# Reshaping a minibinder against a glucose-family PTS IIA component

The target is the IIA component of a glucose-subfamily phosphotransferase system (PTS) from Holdemania. Such proteins relay a phosphoryl group during bacterial sugar uptake. The binding site is a hydrophobic patch with acidic residues along its rim.

Target sequence: MTETIGSPVAGKGKRLEELNDEMFASRALGDGFAVRPPELFAKKEVVSPVDGEVTMVFETGHALGLTTTAGHELLLHIGIDTVTLKGLPFETKVKVGDHVCRGDLLCLADWKLMRKHGCETDVIVIALNSEIEIMARPGKLNPLDPIFTIQ

Starting design, a 91-residue helical minibinder: SRREVARRLFAKAAEFVANLPPTPEQLVAILERVYRANGLPEDYVRRLREALRANAEEILRRVQEGARRFPDPAAFSAYMARVHDELVPVD

Modelled complex:
């Protein structure tokens, strides 16, 4: 069953190869898509791209694992090299085992603080073990606008 | 140097591995893909792959040990760089 994945934030859509990070750009973790919040964006909400379950929360809150209701595994990674910020920009609002729907709040992220410390703010959605088809075109996206489908 | 590049990529991958534990085979595949994409020569990548295949289970154990012992990301990265020197000694 095909599932449509929505954008977790408002911003500019980017393909993985455009990212300034060799792990993501090489698709070593899987294929996916990224969305970069506007530079002066005050809203901090990062929302669930999908209906599913939270299967992992990284200790510093910069990344989450989600499993969709159809069983597809996603990695949601907030920024690049943001593990080095030791959780400072992030306020996680979910825990492992929580059920979420599309648009549910997952995390508050302080984009300004990330940039102040030299981190890129790209929010990256990776399909860990699934093939995808990109839906989004480069350009501005609203939360939950389609970014890719999982087959 | 190519060894320094491989060490850096290995340590960077370890952060993800600590939180998304792969199988030994998946670990080798992830690192091999990263090495190639970052321009390491194919014959060097093959030698790295062989060392990784030989030590993948121990590397995975060391990643979990490092995550417990070194909650500070910089300390974890430094530890994993030393694990690389021990378990992936390819010049």
């Amino acid at each position: 069953m095909t599932e449509t994945i929505g954008s977790p934030v408002a911003g500019k859509g980017k393909r993985l190869e455009e990212l300034n990070d060799e792990m993501f750009a090489s698709r070593a973790l899987g294929d996916g898509f990224a969305v970069r919040p506007p530079e002066l964006f005050a809203k901090k909400e990062v929302v669930s791209p999908v209906d599913g379950e939270v299967t992992m929360v990284f200790e510093t809150g910069h990344a989450l694992g989600l499993t969709t209701t159809a069983g597809h595994e996603l990695l949601l990674h907030i920024g690049i090299d943001t593990v080095t910020l030791k959780g400072l920009p992030f306020e996680t609002k979910v825990k492992v085992g929580d059920h979420v729907c599309r648009g549910d709040l997952l995390c508050l992220a302080d984009w300004k603080l990330m940039r102040k410390h030299g981190c890129e703010t790209d929010v990256i959605v990776i399909a860990l073990n699934s093939e995808i088809e990109i839906m989004a075109r480069p350009g501005k996206l609203n939360p939950l606008d389609p970014i890719f489908t999982i087959q | 140097s190519r060894r320094e590049v491989a060490r850096r990529l290995f340590a960077k991958a370890a952060e993800f591995v600590a939180n998304l534990p792969p199988t030994p085979e998946q670990l080798v595949a992830i690192l091999e893909r990263v090495y190639r994409a970052n321009g390491l020569p194919e014959d060097y990548v093959r030698r790295l792959r062989e060392a990784l295949r030989a030590n993948a289970e121990e590397i995975l154990r060391r990643v979990q040990e490092g995550a417990r012992r070194f909650p500070d990301p910089a300390a974890f990265s430094a530890y994993m760089a030393r694990v690389h020197d021990e378990l992936v000694p390819v010049d």

At the outset, the binder's first helix lays F16 against target M23, F24, L29 and H77, while its R8 and K12 pair with the acidic rim. The second helix runs alongside target S26, R27 and A28. All structures here are computed rather than measured, as is every verdict on whether a replacement strengthens, weakens or preserves binding. Each step starts from the best design so far, the current lead.

## 1. K12→F + F16→W + N38→Q

In the prediction, the K12→F + F16→W + N38→Q variant looks like a far worse binder than the starting design. Binder K12 normally forms salt bridges with target D21 and D81, F16 occupies the hydrophobic patch, and N38 rests against target E22. The variant cannot be placed reliably on the target. Phenylalanine cannot pair with acids, and tryptophan may be too bulky for the patch, but the effects cannot be separated.

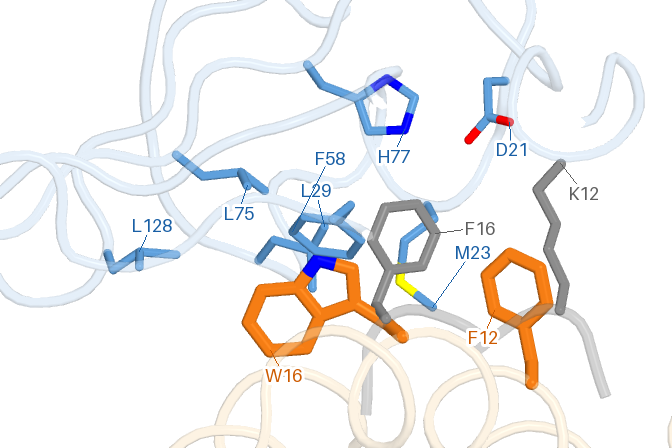
F16→W and K12→F, with old side chains gray, new ones orange, and target residues, including D21, M23, L29 and H77, blue. The close-ups each come from a single predicted structure, whose polar contacts are dashed; the discussion ignores those that don't recur across predictions.

## 2. F16→V

Modelled against the target, F16→V gives a large loss in affinity. The original ring reaches from the first helix to target M23, F24, L29 and H77; with valine, no convincing complex emerges. Being hydrophobic is apparently insufficient: valine is probably too short to span the patch, and its branching is less comfortable in a helix.

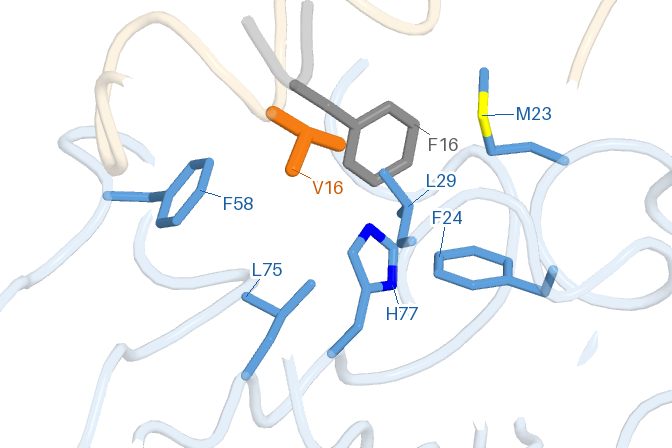
F16→V among target M23, F24, L29, F58, L75 and H77.

## 3. L20→A + I30→W + R33→K

Versus the current lead, L20→A + I30→W + R33→K is predicted to be much the weaker binder. Binder L20 nestles among target M56, F58, L75 and L128, I30 grazes target M23 and A28, and R33 hydrogen-bonds to the target backbone at R27. The variant's binding geometry is uncertain. Lost hydrophobic cover, crowding by tryptophan and the missing guanidinium group could each contribute.

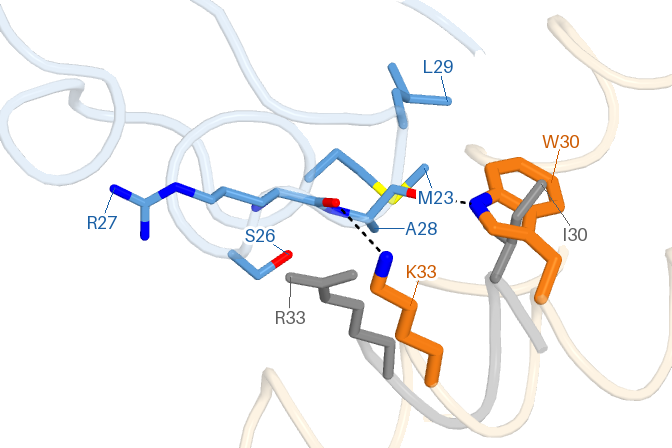
R33→K and I30→W beside target M23, S26, R27, A28 and L29.

## 4. K12→R

Predicted binding is impaired by K12→R. Arginine keeps the salt bridges to target D21 and D81, stays against M23, and turns the contact with E22 into another salt bridge. On the second helix, however, binder R33 loses its hydrogen bond to target R27. The larger head group may shift how the binder sits, so an extra ion pair need not be a net gain.

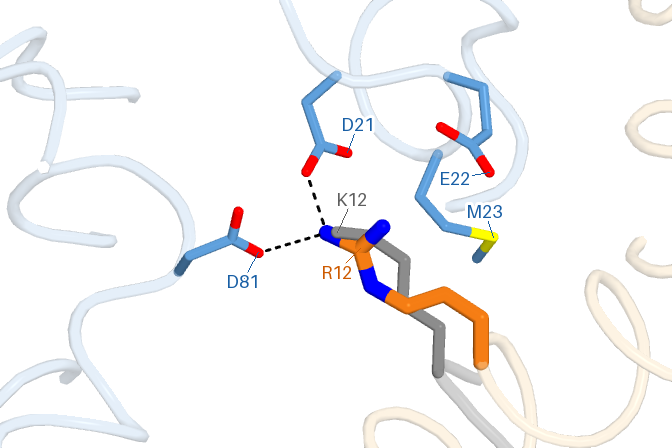
K12→R with target D21, E22, M23 and D81.

## 5. E15→Y + N19→Q + R82→G

Variant E15→Y + N19→Q + R82→G behaves as a compromised binder in the model. Binder E15 hydrogen-bonds to target H62 and leans on V83, whereas tyrosine only brushes V83. Binder residue 19 moves from target F58 to V83, and K12 trades target D81 for E22 as a partner. Binder position 82 makes no lasting contact either way. The first helix seems to have been disturbed, though no single replacement can be blamed.

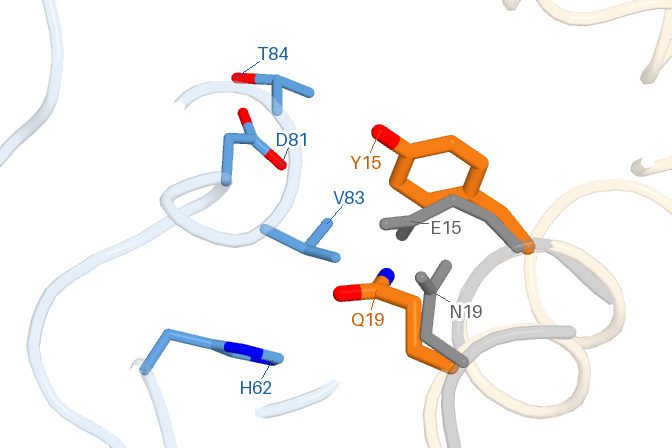
N19→Q and E15→Y, with the old binder laid onto the new pose, near target H62, D81, V83 and T84.

## 6. A13→W + F16→S + R33→N

As computed, A13→W + F16→S + R33→N looks like a far worse binder than the current lead. No dependable pose remains to inspect. Tryptophan adds bulk where little A13 meets target M23, serine removes the ring from the hydrophobic patch, and asparagine probably cannot reach the target backbone at R27. Any of these could be costly.

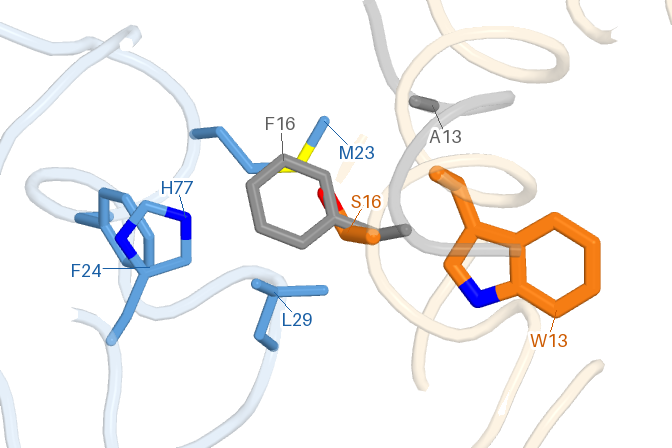
F16→S and A13→W against target M23, F24, L29 and H77.

## 7. V34→L

V34→L brings a predicted gain in affinity. From the second helix, valine touches only target M23, while leucine reaches A28 as well. Binder R33 gives up its hydrogen bond to target R27, though it holds the backbone at neighbouring A28. The longer side chain plausibly seals the edge of the patch better, and leucine also suits a helix. This variant becomes the current lead.

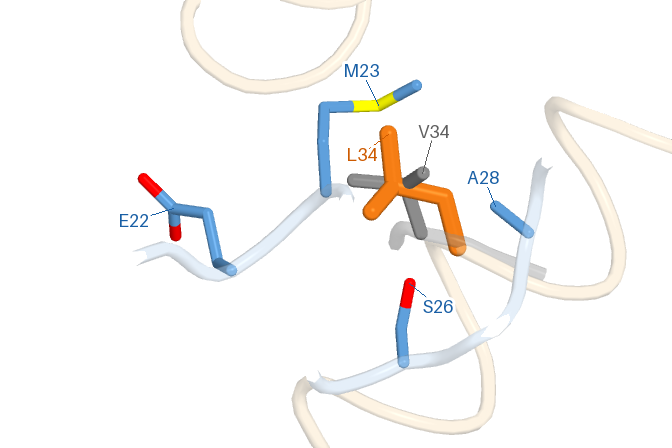
V34→L beside target E22, M23, S26 and A28.

## 8. N19→Q + T23→S + R33→A

Against the new lead, N19→Q + T23→S + R33→A is expected to be much the weaker binder. Glutamine keeps the contact with target F58, and binder position 23, in a loop, has no steady partner before or after. Alanine still touches target A28 but cannot make arginine's hydrogen bond, and binder I30 slips off target L29. A loosened second helix is a reasonable reading, although this step does not isolate the cause.

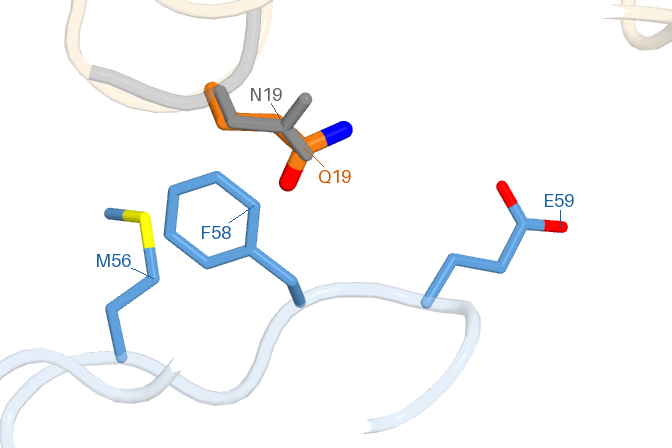
N19→Q near target M56, F58 and E59.

## 9. R8→K + A13→G + F16→Y

Modelled binding is severely impaired by R8→K + A13→G + F16→Y. In the current lead, R8 pairs with target E22, A13 touches target M23, and F16 covers target M23, F24 and L29. The variant finds no trustworthy position. Each replacement sounds conservative, but lysine shortens the reach, glycine tends to destabilize a helix, and tyrosine brings a hydroxyl to a greasy surface.

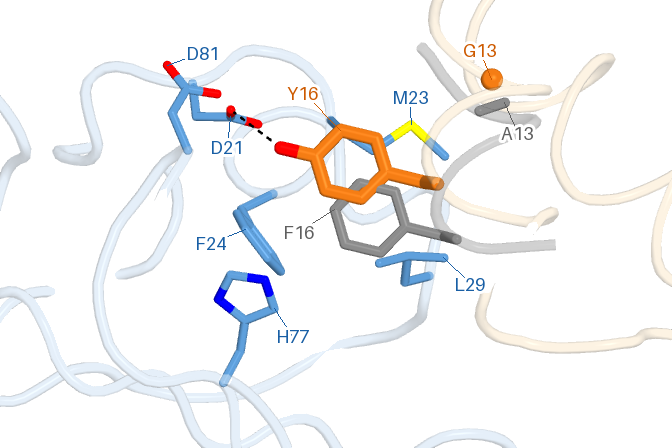
F16→Y and A13→G with target D21, M23, F24, L29, H77 and D81.

## 10. R82→G

In the calculation, R82→G behaves as a binder about equivalent to the current lead. The position lies on the fourth helix, and neither residue keeps contact with the target, which fits the neutral result. The replacement is not adopted at this step.

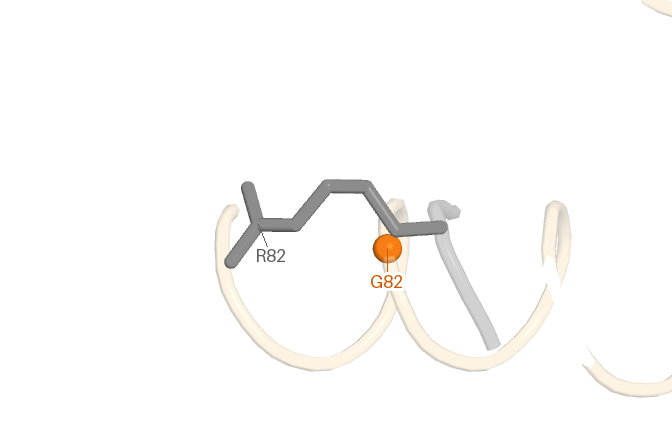
R82→G, with no target residue close enough to be drawn.

## 11. L9→D

The L9→D variant looks like a worse binder in the prediction. Leucine, on the first helix, lies along target E22; aspartate loses that contact. The salt bridge from binder R8 to E22 also goes, as do the contacts of A13 with target M23 and of L34 with target A28. A carboxylate facing the acidic rim is probably repelled, lifting its neighbours away too.

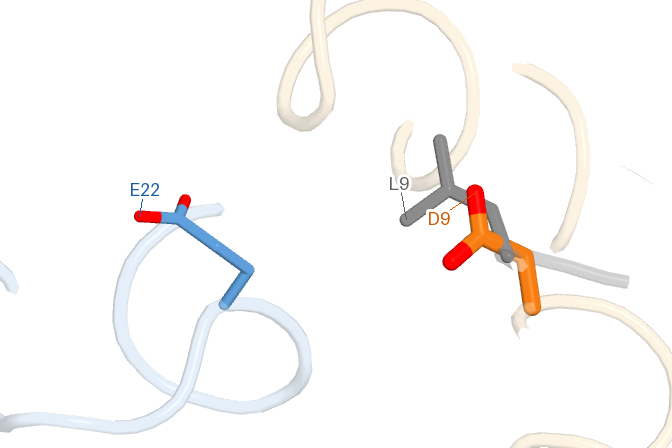
L9→D next to target E22.

## 12. N19→S + L34→M + A37→S

Set against the target, N19→S + L34→M + A37→S shows a large loss in computed affinity. Each new side chain keeps its predecessor's target partners: F58 for S19, M23 and A28 for M34, and S26 for S37. Binder A13 does part from target M23, but the contacts hardly explain a loss this large.

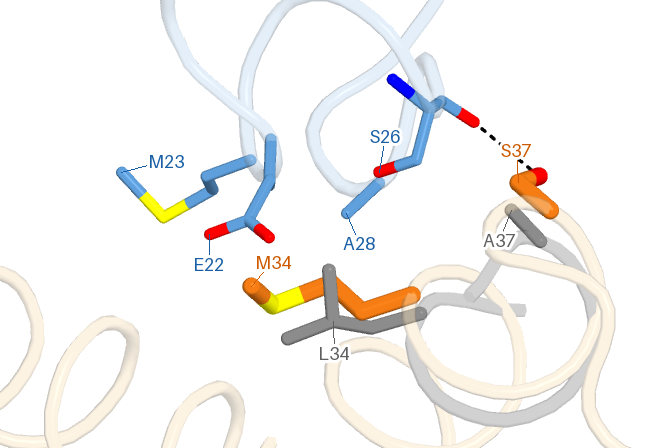
L34→M and A37→S beside target E22, M23, S26 and A28.

## 13. I30→F

Compared with the current lead, I30→F is predicted to be the weaker binder. Isoleucine, on the second helix, sits against target A28 and L29, and the ring extends this to M23. Meanwhile binder A13 loses target M23, and R33 no longer lies snugly on target A28. Phenylalanine seems to win its contact by displacing its neighbours.

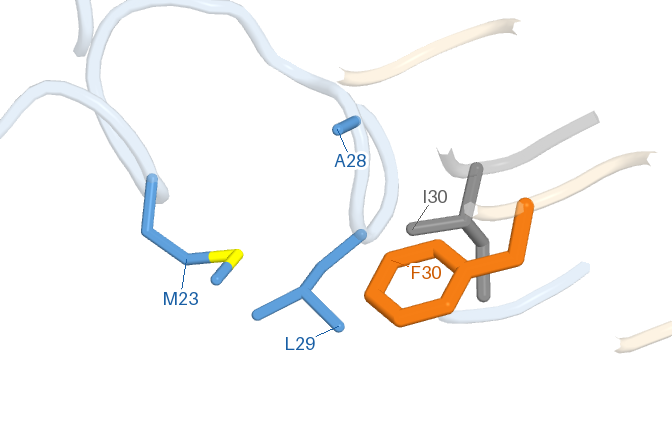
I30→F against target M23, A28 and L29.

## 14. R33→G

With R33→G, binding is expected to suffer. Arginine lies across target A28 and hydrogen-bonds to its backbone, and glycine does neither. This suggests that the long side chain helps fasten the second helix to the target, although glycine may also weaken the helix itself.

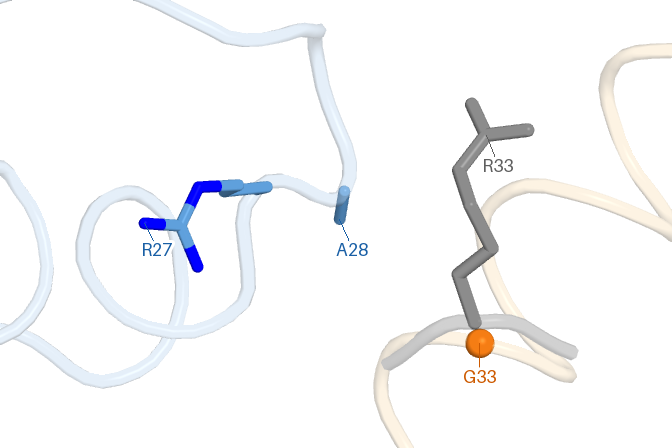
R33→G beside target R27 and A28.

## 15. N19→Q + A37→G + L52→I

Variant N19→Q + A37→G + L52→I behaves as an improved binder in the model. Glutamine stays on target F58, glycine only skims target S26 where alanine rested against it, and binder position 52, on the third helix, remains out of contact. These contacts do not explain the gain, and no one replacement can take the credit. All three are carried into the current lead.

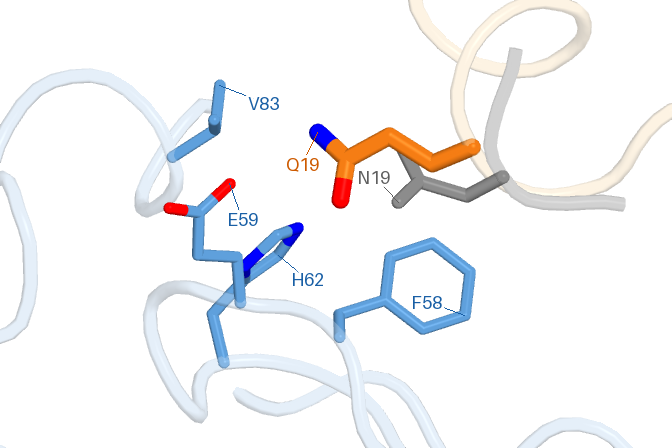
N19→Q near target F58, E59, H62 and V83.

## 16. R82→G

On this background, R82→G looks like a better binder in the prediction. The position still has no steady target contact, but binder Q19 gains a hydrogen bond to the backbone of target E59. The effect is presumably indirect. It might depend on glutamine's reach, since the same replacement is neutral in step 10 with asparagine at 19, but positions 37 and 52 differ too. The variant becomes the current lead.

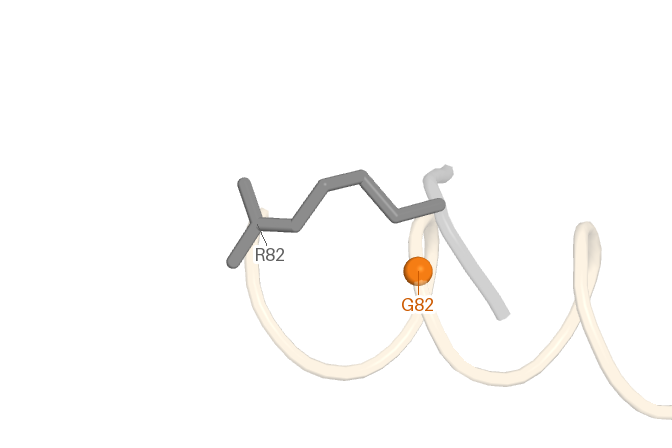
R82→G, with no target residue near enough to appear.

## 17. A51→K

A51→K makes essentially no change in predicted affinity. Neither alanine nor lysine engages the target from this spot on the third helix, so the added charge apparently has no partner there. The current lead keeps alanine.

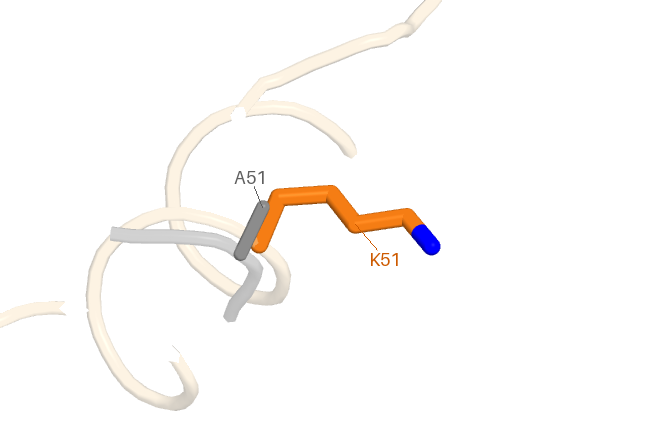
A51→K, with no target residue within drawing distance.

## 18. R8→E + Q26→M + G37→D

Versus the current lead, R8→E + Q26→M + G37→D is computed to be far weaker as a binder. Beforehand, binder R8 pairs with target E22, Q26 hydrogen-bonds to target N129, and G37 skims target S26; afterwards there is no credible docked arrangement. Added negative charge near an acidic rim is a likely liability, and methionine cannot stand in for the amide, but their shares are unknown.

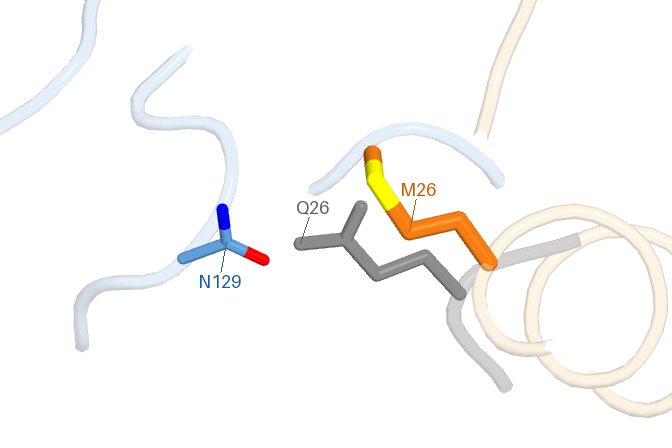
Q26→M beside target N129.

## What this target wants from a binder

The best design is the one from step 16, carrying N19→Q + V34→L + A37→G + L52→I + R82→G. It is predicted to bind far better than the starting design, and its interface is modelled with confidence.

Final sequence: SRREVARRLFAKAAEFVAQLPPTPEQLVAILERLYRGNGLPEDYVRRLREAIRANAEEILRRVQEGARRFPDPAAFSAYMAGVHDELVPVD

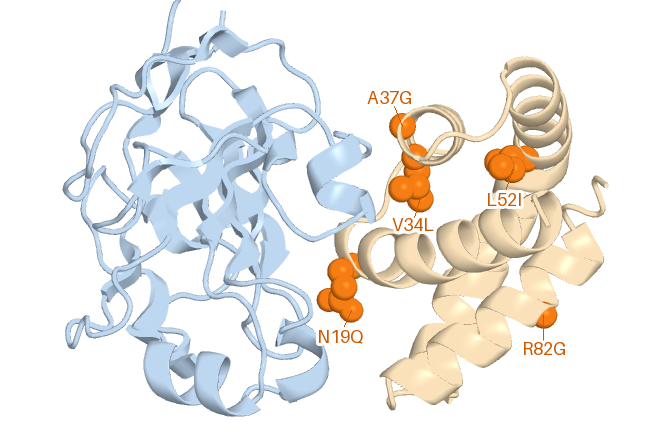
The whole final complex, with the target pale blue, the binder pale orange and side chains that differ from the start as orange spheres.

The predictions favor a closely fitted hydrophobic centre. Binder F16 covers target M23, F24 and L29, flanked by a small A13, isoleucine at 30 and leucine at 34, while L20 extends the surface to target M56 and L128.

Around that centre, they favor positive charge facing the acids: binder R8 for target E22, and lysine in preference to arginine at 12 for target D21 and D81, with a nonpolar L9 between them. Long polar side chains secure the edges, with binder R33 bonding to the target backbone at R27 and A28, Q19 to that at E59, and Q26 to target N129. Binder D72 pairs with target K86. The best design also has G37, I52 and G82, though direct contacts do not explain their role, and the benefit of G82 depends on the background.

The predictions argue against shrinking binder F16 to valine, crowding position 30 with an aromatic ring, stripping the side chain from R33, or pointing an acid at target E22.